Binder substitutions against Mg-protoporphyrin IX chelatase

The target sequence came from Mg-protoporphyrin IX chelatase: MSDAITLDQSRPIFPFTAIVGQEEMKLSLILNVIDPKIGGVMIMGDRGTGKSTTVRALVDLLPEIEVVLNDPFNSDPQDPELMSEEVREKLKRNEKIEVTNRKILMVDLPLGATEDRVCGTIDIEKALTEGVKAFEPGLLAKANRGILYVDEVNLLDDHLVDVLLDSAASGWNTVEREGISISHPARFILVGSGNPEEGELRPQLLDRFGMHAQIGTVKDPNLRVKIVEQRASFDEAPLEFRKNYNDSQKELTDKLTEARHNLKKVEIDYDFRIKISQICSELNVDGLRGDIVTNRASKAIAAFENRNEVTPQDIFRVIPLCLRHRLRKDPLESIDSGDKVRDTFKKVFGYQ

The starting minibinder was: MRGVADYLKEEFGTKEDLEKFIEEKYEEAVKNFPKYEYEAIMKSLQRLKGYLDLYDENGILDLSNYSRYRAFFYEIIDLKDFMEIFR

Folding the sequences together gives this model.
């Protein structure tokens, strides 16, 4: 931290609906907003491809949430499962709780972050005399009800990645020292990013991400011109640029809100469920996670499209993102993992 | 109690808790799930049986092996989520 008094009052954010390209990343992020149980996104792309910018644009798009004022855990005043212990105790005592609305946070995990900074720390002597006030919150507390963005996740120590994935899966962070244990909610969407030149996570860790998105190069000259023109316009007059996208941003925000409410109504035909399981079996995807994520993502995209039934096209759109990172490499095959998933889908669903 | 270890202590603290869970999910799978889903569930239940060795001689869950009890937790959560999606 180079300056403790840096005051970022309202830096204009590039609108999500203005982003050209990055279709896998945008879809993966949108689906994780609709159904957080999908379990996060691993994004692979070269440096400078706009990965963090797109995540910030997603956060900017999302509606404000109600939080307890001056609470470092972003506690939900209405949901005990999203409250810090301090807030729950105040409510039990009928103490006054002040609330406010604010944007959810995108918490950046800095490279080299220690486990203490990520999880928080306990002052043992203070814990014995003052209880819960002895906990110094870390980044996982700040990320509650938001997004945790981990750039270059493949360069982190494996034990730290394990900690992040454990919290993402359980929805809680627990810190224990010398017999003293403190827990708080840590309900966040995990977004990891990596550069192909720097390698990938171990397969066991990579498999814990729900979806895997790749960022490709925009090749269409017309779209490349649009990207350049948009950047120039945004740099010159960012607030005026944003005004041009207010309607599309609101439309997408409303669409996401409706999809979250309607997700539980979406049904998937038993025949399609069988075929998803068959695809996972034929691709030798271990465990249940491939089936789970593919089904959840298929329902989420149907909800996003304001439908109550999953179609084969929904499954086709999401299944490469759900399965490509779960495949075993075969040194005798030259086919791309995403293409292998698509080919198996076509075989099983009969589209050849 | 809401962390991984606390969840396991509360829901799977005794060997009987795990054995009952396995039996209940087996019965549900036989009744309600078609071939490929049934086979995936059976593999998951077989892996869960492998975690019976996390219980001590008194049938109390021993959480001293960090790597193993986390794998146990993920197997439970994935199985529950799988079966809830398709219920």
């Amino acid at each position: 931290m180079s300056d403790a008094i840096t005051l970022d009052q309202s830096r204009p954010i590039f609108p999500f609906t203005a982003i050209v390209g990055q279709e896998e990343m945008k879809l993966s992020l949108i689906l994780n907003v609709i159904d957080p149980k999908i379990g996060g996104v691993m994004i692979m792309g070269d440096r400078g491809t706009g990965k963090s910018t797109t995540v910030r644009a997603l956060v900017d798009l999302l509606p404000e949430i109600e939080v307890v004022l001056n609470d470092p855990f972003n506690s939900d005043p209405q949901d005990p499962e999203l409250m810090s212990e301090e807030v729950r105790e105040k409510l039990k005592r009928n103490e006054k709780i002040e609330v406010t609305n604010r944007k959810i946070l995108m918490v950046d995990l800095p490279l080299g972050a220690t486990e203490d900074r990520v999880c928080g720390t306990i002052d043992i002597e203070k814990a014995l005399t003052e209880g819960v006030k002895a906990f110094e919150p870390g980044l996982l507390a700040k990320a509650n009800r938001g997004i945790l963005y981990v750039d270059e996740v493949n360069l982190l120590d494996d034990h730290l990645v394990d900690v992040l994935l454990d919290s993402a899966a359980s929805g809680w962070n627990t810190v224990e020292r010398e017999g003293i244990s403190i827990s708080h909610p840590a309900r966040f969407i995990l977004v990891g990013s990596g550069n192909p030149e720097e390698g990938e996570l171990r397969p066991q860790l990579l498999d814990r991400f729900g979806m895997h998105a790749q960022i490709g190069t925009v090749k269409d000259p017309n779209l490349r011109v649009k990207i350049v023109e948009q950047r120039a316009s945004f740099d010159e007059a960012p607030l005026e640029f944003r005004k041009n996208y207010n309607d599309s941003q609101k439309e997408l925000t409303d669409k996401l809100t409706e999809a979250r409410h309607n997700l539980k109504k979406v049904e998937i035909d038993y025949d399609f469920r069988i075929k998803i399981s068959q695809i996972c079996s034929e691709l030798n995807v271990d465990g249940l996670r491939g089936d789970i994520v593919t089904n959840r993502a298929s329902k989420a995209i149907a909800a996003f499209e304001n439908r109550n039934e999953v179609t084969p096209q929904d499954i086709f759109r999401v299944i490469p993102l759900c399965l490509r990172h779960r495949l075993r490499k075969d040194p005798l095959e030259s086919i791309d993992s995403g293409d292998k998933v698509r080919d198996t889908f076509k075989k099983v669903f009969g589209y050849q | 109690m809401r962390g991984v270890a606390d969840y396991l202590k509360e829901e799977f603290g005794t060997k009987e808790d795990l054995e009952k869970f396995i039996e209940e999910k087996y019965e549900e799978a036989v009744k309600n799930f078609p071939k490929y889903e049934y086979e995936a569930i059976m593999k998951s239940l077989q892996r869960l049986k492998g975690y019976l060795d996390l219980y001590d001689e008194n049938g109390i869950l021993d959480l001293s092996n960090y790597s193993r009890y986390r794998a146990f937790f993920y197997e439970i959560i994935d199985l529950k989520d799988f079966m809830e999606i398709f219920r």

All structures and outcomes here were computed from models of the binding interface, not measured.

The first design changed the binder's glutamate 37 to lysine and leucine 79 to arginine, and the modelled interface deteriorated. Glu37 had formed a salt bridge with the target's Arg273, while Leu79 had rested against its Leu288. The variant could not be placed reliably on the target. Charge repulsion or a lost hydrophobic contact could have been responsible, and the starting binder remained the parent sequence, the best so far and the basis for further substitutions.

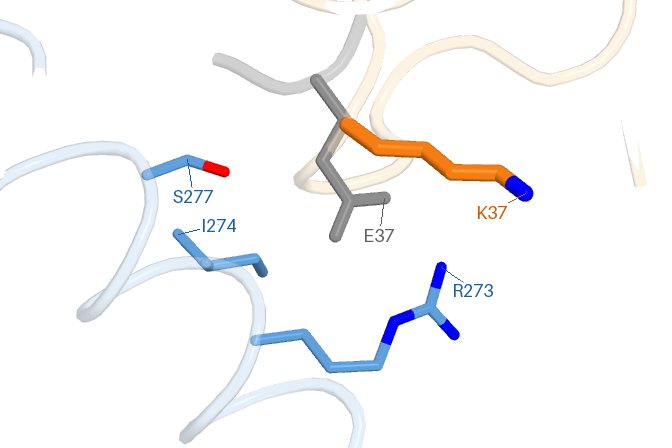
Glutamate 37 to lysine, overlaid on the parent's pose near target Arg273, Ile274 and Ser277, with the old side chain gray, the new one orange and target residues blue. These views use one predicted model apiece and draw its polar contacts as dashes; the text counts only contacts that most of the models share.

Changing aspartate 78 to glutamate and phenylalanine 82 to serine was predicted to be damaging. Both sat in the binder's fourth helix, where Asp78 had paired with target Arg289 and Phe82 had packed against target Leu288, Asp291 and Ile292. No dependable pose emerged. Glutamate keeps the charge but reaches farther, and serine gives up a broad nonpolar surface, so either could have spoiled the fit.

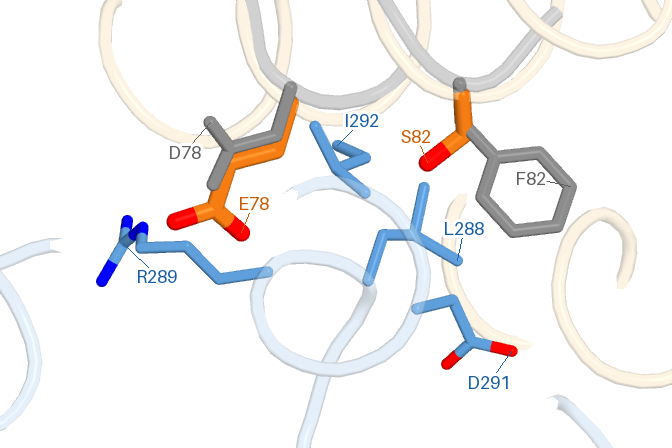
Aspartate 78 to glutamate and phenylalanine 82 to serine, overlaid on the parent's pose beside target Leu288, Arg289, Asp291 and Ile292.

The next design, arginine 47 to histidine with aspartate 78 to leucine, was inferior by the score. Arg47, in the third helix, had only grazed the target's Gly287. The new contacts were uncertain, but leucine cannot form Asp78's salt bridge, a plausible cost that could not be separated from the histidine's effect.

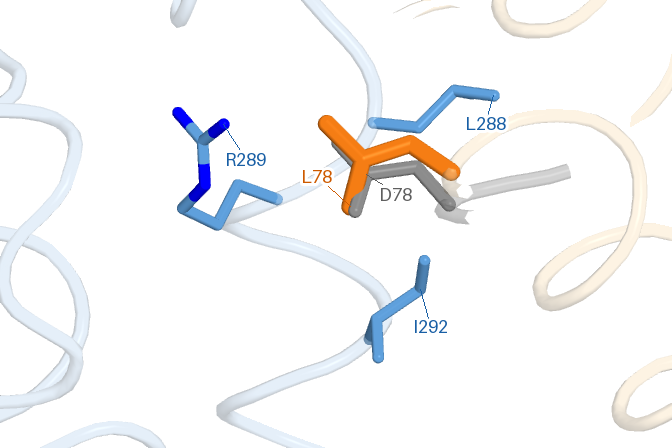
Aspartate 78 to leucine, with target Leu288, Arg289 and Ile292.

On its own, arginine 47 to serine was predicted to be tolerated, scoring about the same. The glancing contact with target Gly287 disappeared and serine found no steady partner, suggesting that the arginine had contributed little. The parent sequence was kept.

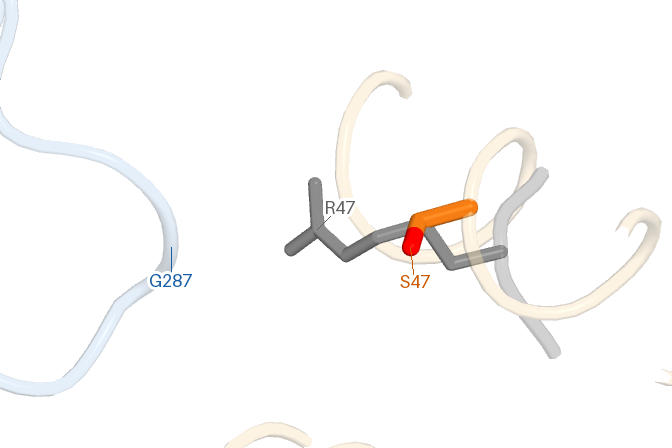
Arginine 47 to serine, near target Gly287.

With valine 4 to glutamine and aspartate 78 to methionine, predicted affinity decreased. Val4, in the first helix, had lightly touched target Asp166 and Ser170. The model gave no trustworthy arrangement for this complex. Methionine offers no charge to complement the target's Arg289, although the glutamine may also have mattered.

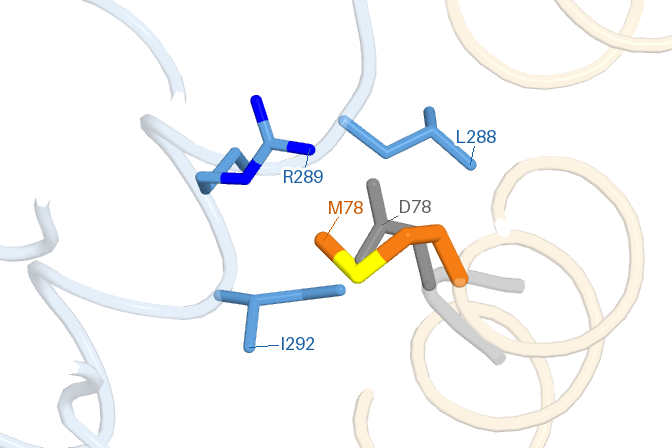
Aspartate 78 to methionine, beside target Leu288, Arg289 and Ile292.

Arginine 2 to glycine, together with alanine 5 to lysine, improved the modelled interface. Arg2, in the binder's opening loop, had leaned on target Trp172 but also lay near the positively charged target Arg88. Glycine merely brushed Trp172 and its surroundings, while Lys5 just reached target Glu176, where alanine had lacked a steady contact. Less repulsion, a new attraction or both may have helped. This design became the parent sequence.

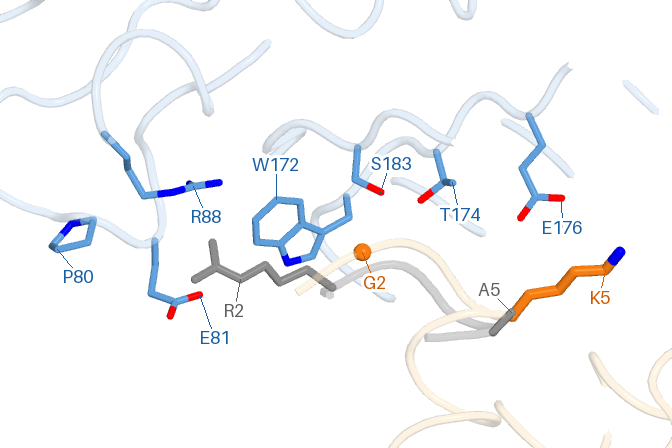
Arginine 2 to glycine and alanine 5 to lysine, with target residues including Arg88, Trp172 and Glu176.

A design combining tyrosine 36 to glutamine with phenylalanine 82 to leucine was far inferior by the score. In the parent sequence, Tyr36 of the third helix lay against target Ile274, and Phe82 covered target Leu288, Asp291 and Ile292. The variant's placement was unresolved. Removing both aromatic rings probably cost packing surface, though the share of each was unknown.

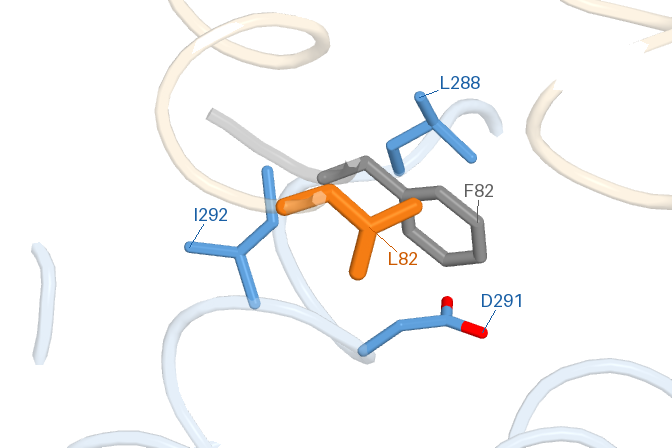
Phenylalanine 82 to leucine, against target Leu288, Asp291 and Ile292.

Predicted affinity decreased with the single substitution of phenylalanine 73 to aspartate. This fourth-helix ring had rested on the target's Ser170, and without it the prediction did not settle on a pose. The smaller side chain may have lost useful packing, or its charge may have been poorly suited to that surface.

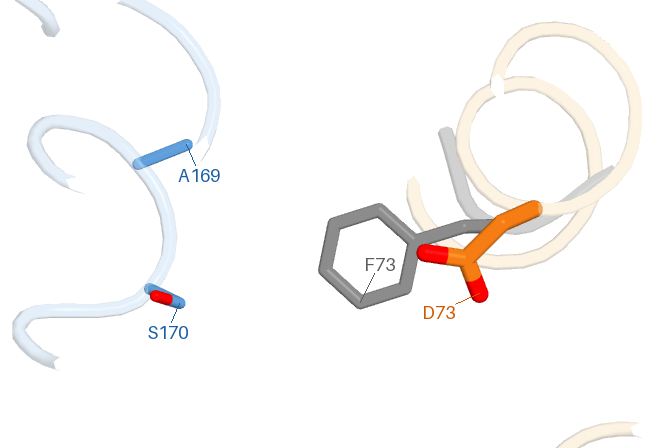
Phenylalanine 73 to aspartate, near target Ala169 and Ser170.

Changing glycine 2 to isoleucine and arginine 70 to glutamine made the modelled interface deteriorate. Gly2 had made only faint contacts, whereas Arg70, in the fourth helix, had formed salt bridges with target Asp162 and Asp166 despite the like charge of target Arg208 nearby. The new geometry was unreliable. Neutral glutamine cannot replace those bridges, but added bulk at position 2 could also have contributed.

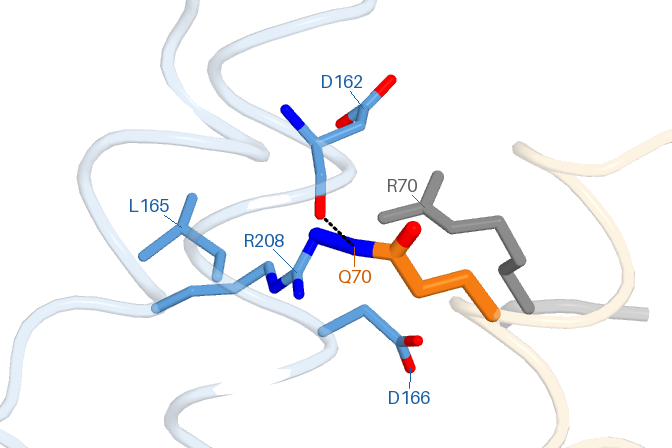
Arginine 70 to glutamine, among target Asp162, Leu165, Asp166 and Arg208.

Phenylalanine 86 to asparagine was predicted to be strongly advantageous. At the end of the fourth helix, Phe86 had packed against target Arg273 and Asn295. Asparagine stayed against Arg273, hydrogen bonded to both residues and added a backbone hydrogen bond to the arginine. A small amide apparently suited these polar partners better than a hydrophobic ring, and the substitution was carried forward.

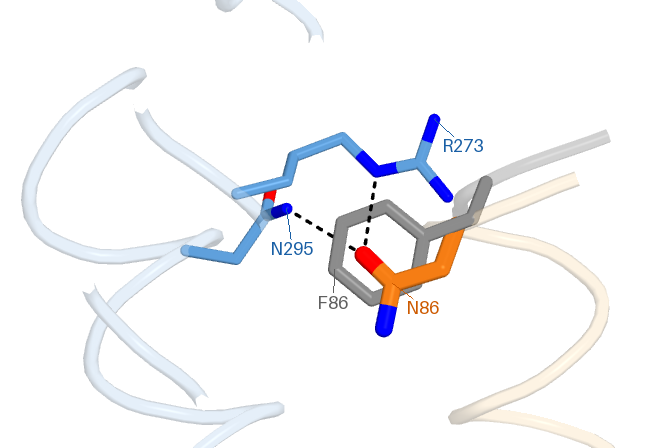
Phenylalanine 86 to asparagine, with target Arg273 and Asn295.

The design with phenylalanine 72 to glutamine was superior by the score and became the parent sequence. Neither side chain at this fourth-helix position touched the target consistently, so the contacts did not explain the gain.

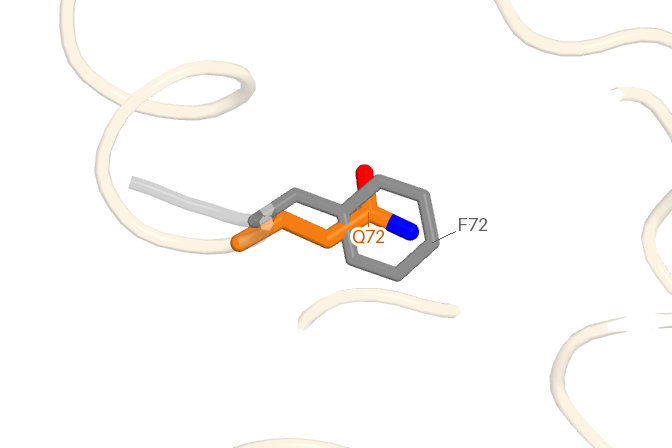
Phenylalanine 72 to glutamine, with no target residue close enough to draw.

Predicted affinity increased with glutamate 37 to glutamine and tyrosine 66 to proline. Position 37 traded its salt bridge to target Arg273 and packing against target Ile274 for light contact with that patch. Tyr66, in the fourth helix, had skimmed target His159, Asp162 and Asp166, while proline had no lasting partner.

Elsewhere, binder Arg87 gained a backbone hydrogen bond to Arg273, binder Pro34 lost contact with target Tyr270, and binder Ile85 lost contacts with target Arg296 and Lys299. These mixed changes gave no clear explanation, and neither substitution could be credited alone. Both entered the parent sequence.

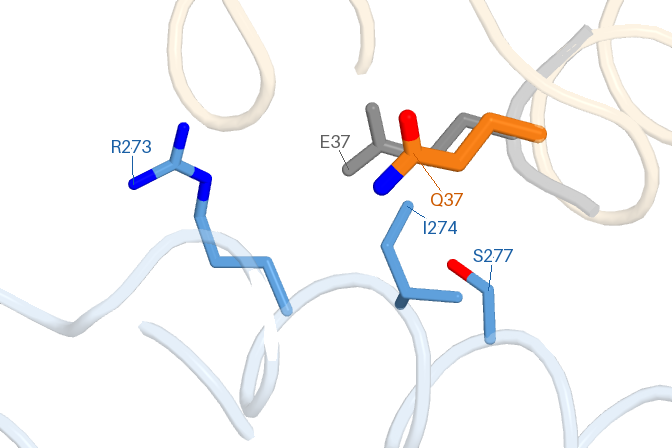
Glutamate 37 to glutamine, beside target Arg273, Ile274 and Ser277.

Arginine 47 to glutamine with aspartate 78 to glutamine was predicted to be damaging. Position 47 lost its marginal contact with target Gly287. Gln78 hydrogen bonded to the backbone of target Leu288 and Arg289, but the salt bridge was gone. Binder Arg70 also stopped packing against target Asp162, and binder Tyr74 lost its hydrogen bond to the backbone of target Leu165. Since position 47 had accepted serine earlier, the missing charge at 78 seemed the likelier cause.

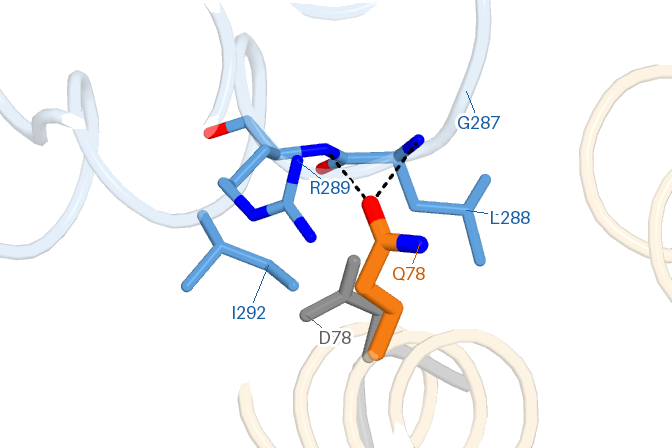
Aspartate 78 to glutamine, with target Gly287, Leu288, Arg289 and Ile292.

Changing tyrosine 74 to phenylalanine and isoleucine 85 to leucine, both in the fourth helix, left predicted affinity essentially unchanged. Without its hydroxyl, residue 74 lost hydrogen bonds to the target's Asp166, Arg208 and Leu165 backbone, but the ring still lay against target Ala169 and Arg208. Leu85 kept isoleucine's contacts with target Ile292 and Asn295 and added Arg296. The effects may have been small or may have cancelled, and neither substitution was retained.

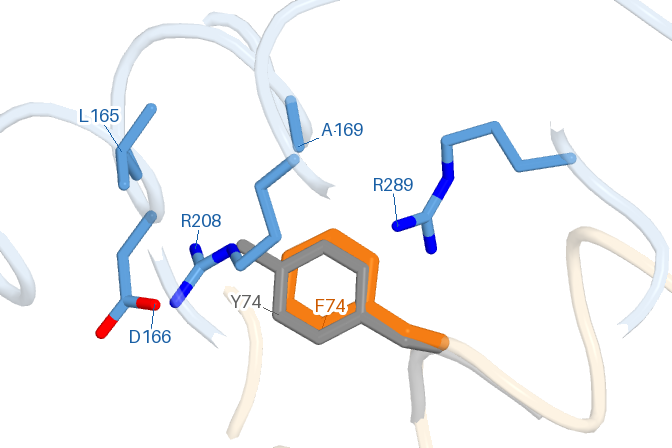
Tyrosine 74 to phenylalanine, among target Leu165, Asp166, Ala169, Arg208 and Arg289.

The best design overall carried Gly2, Lys5, Gln37, Pro66, Gln72 and Asn86, and was far superior to the starting binder by the score. Its sequence was: MGGVKDYLKEEFGTKEDLEKFIEEKYEEAVKNFPKYQYEAIMKSLQRLKGYLDLYDENGILDLSNPSRYRAQFYEIIDLKDFMEINR

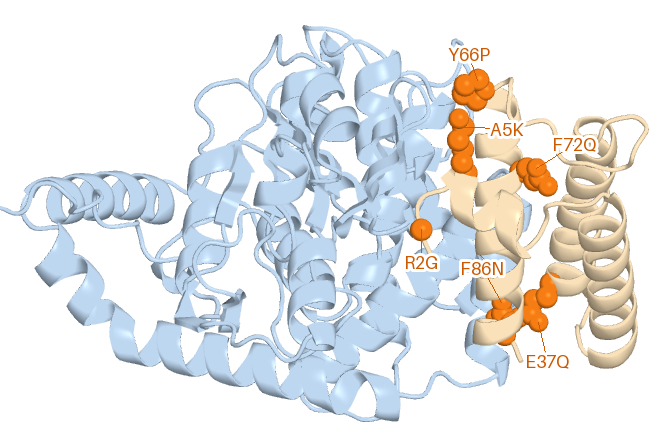
The whole final complex, with the target pale blue, the binder pale orange and side chains that differ from the start as orange spheres.

The predictions favored an interface carried mainly by the binder's fourth helix, with charges matched to the target's. Arg70 faced target Asp162 and Asp166, Asp78 faced target Arg289, and Asp81 faced target Arg296. Alongside them, hydrophobic Leu79, Phe82 and Ile85 covered the target's Leu288 and Ile292 patch, and an aromatic ring at 74 met its Ala169 and Arg208. From the third helix, Tyr36 added packing against target Ser277, Gln278 and Ser281.

At the edges, the models preferred a small polar amide at binder position 86, near target Arg273 and Asn295, and glycine at 2 combined with lysine at 5, which formed a salt bridge to target Glu176 in the final complex. They argued against aspartate at 73 and, on the evidence of paired substitutions only, against replacing Asp78, neutralizing Arg70, shrinking the rings at 36 and 82, or placing positive charges at 37 and 79.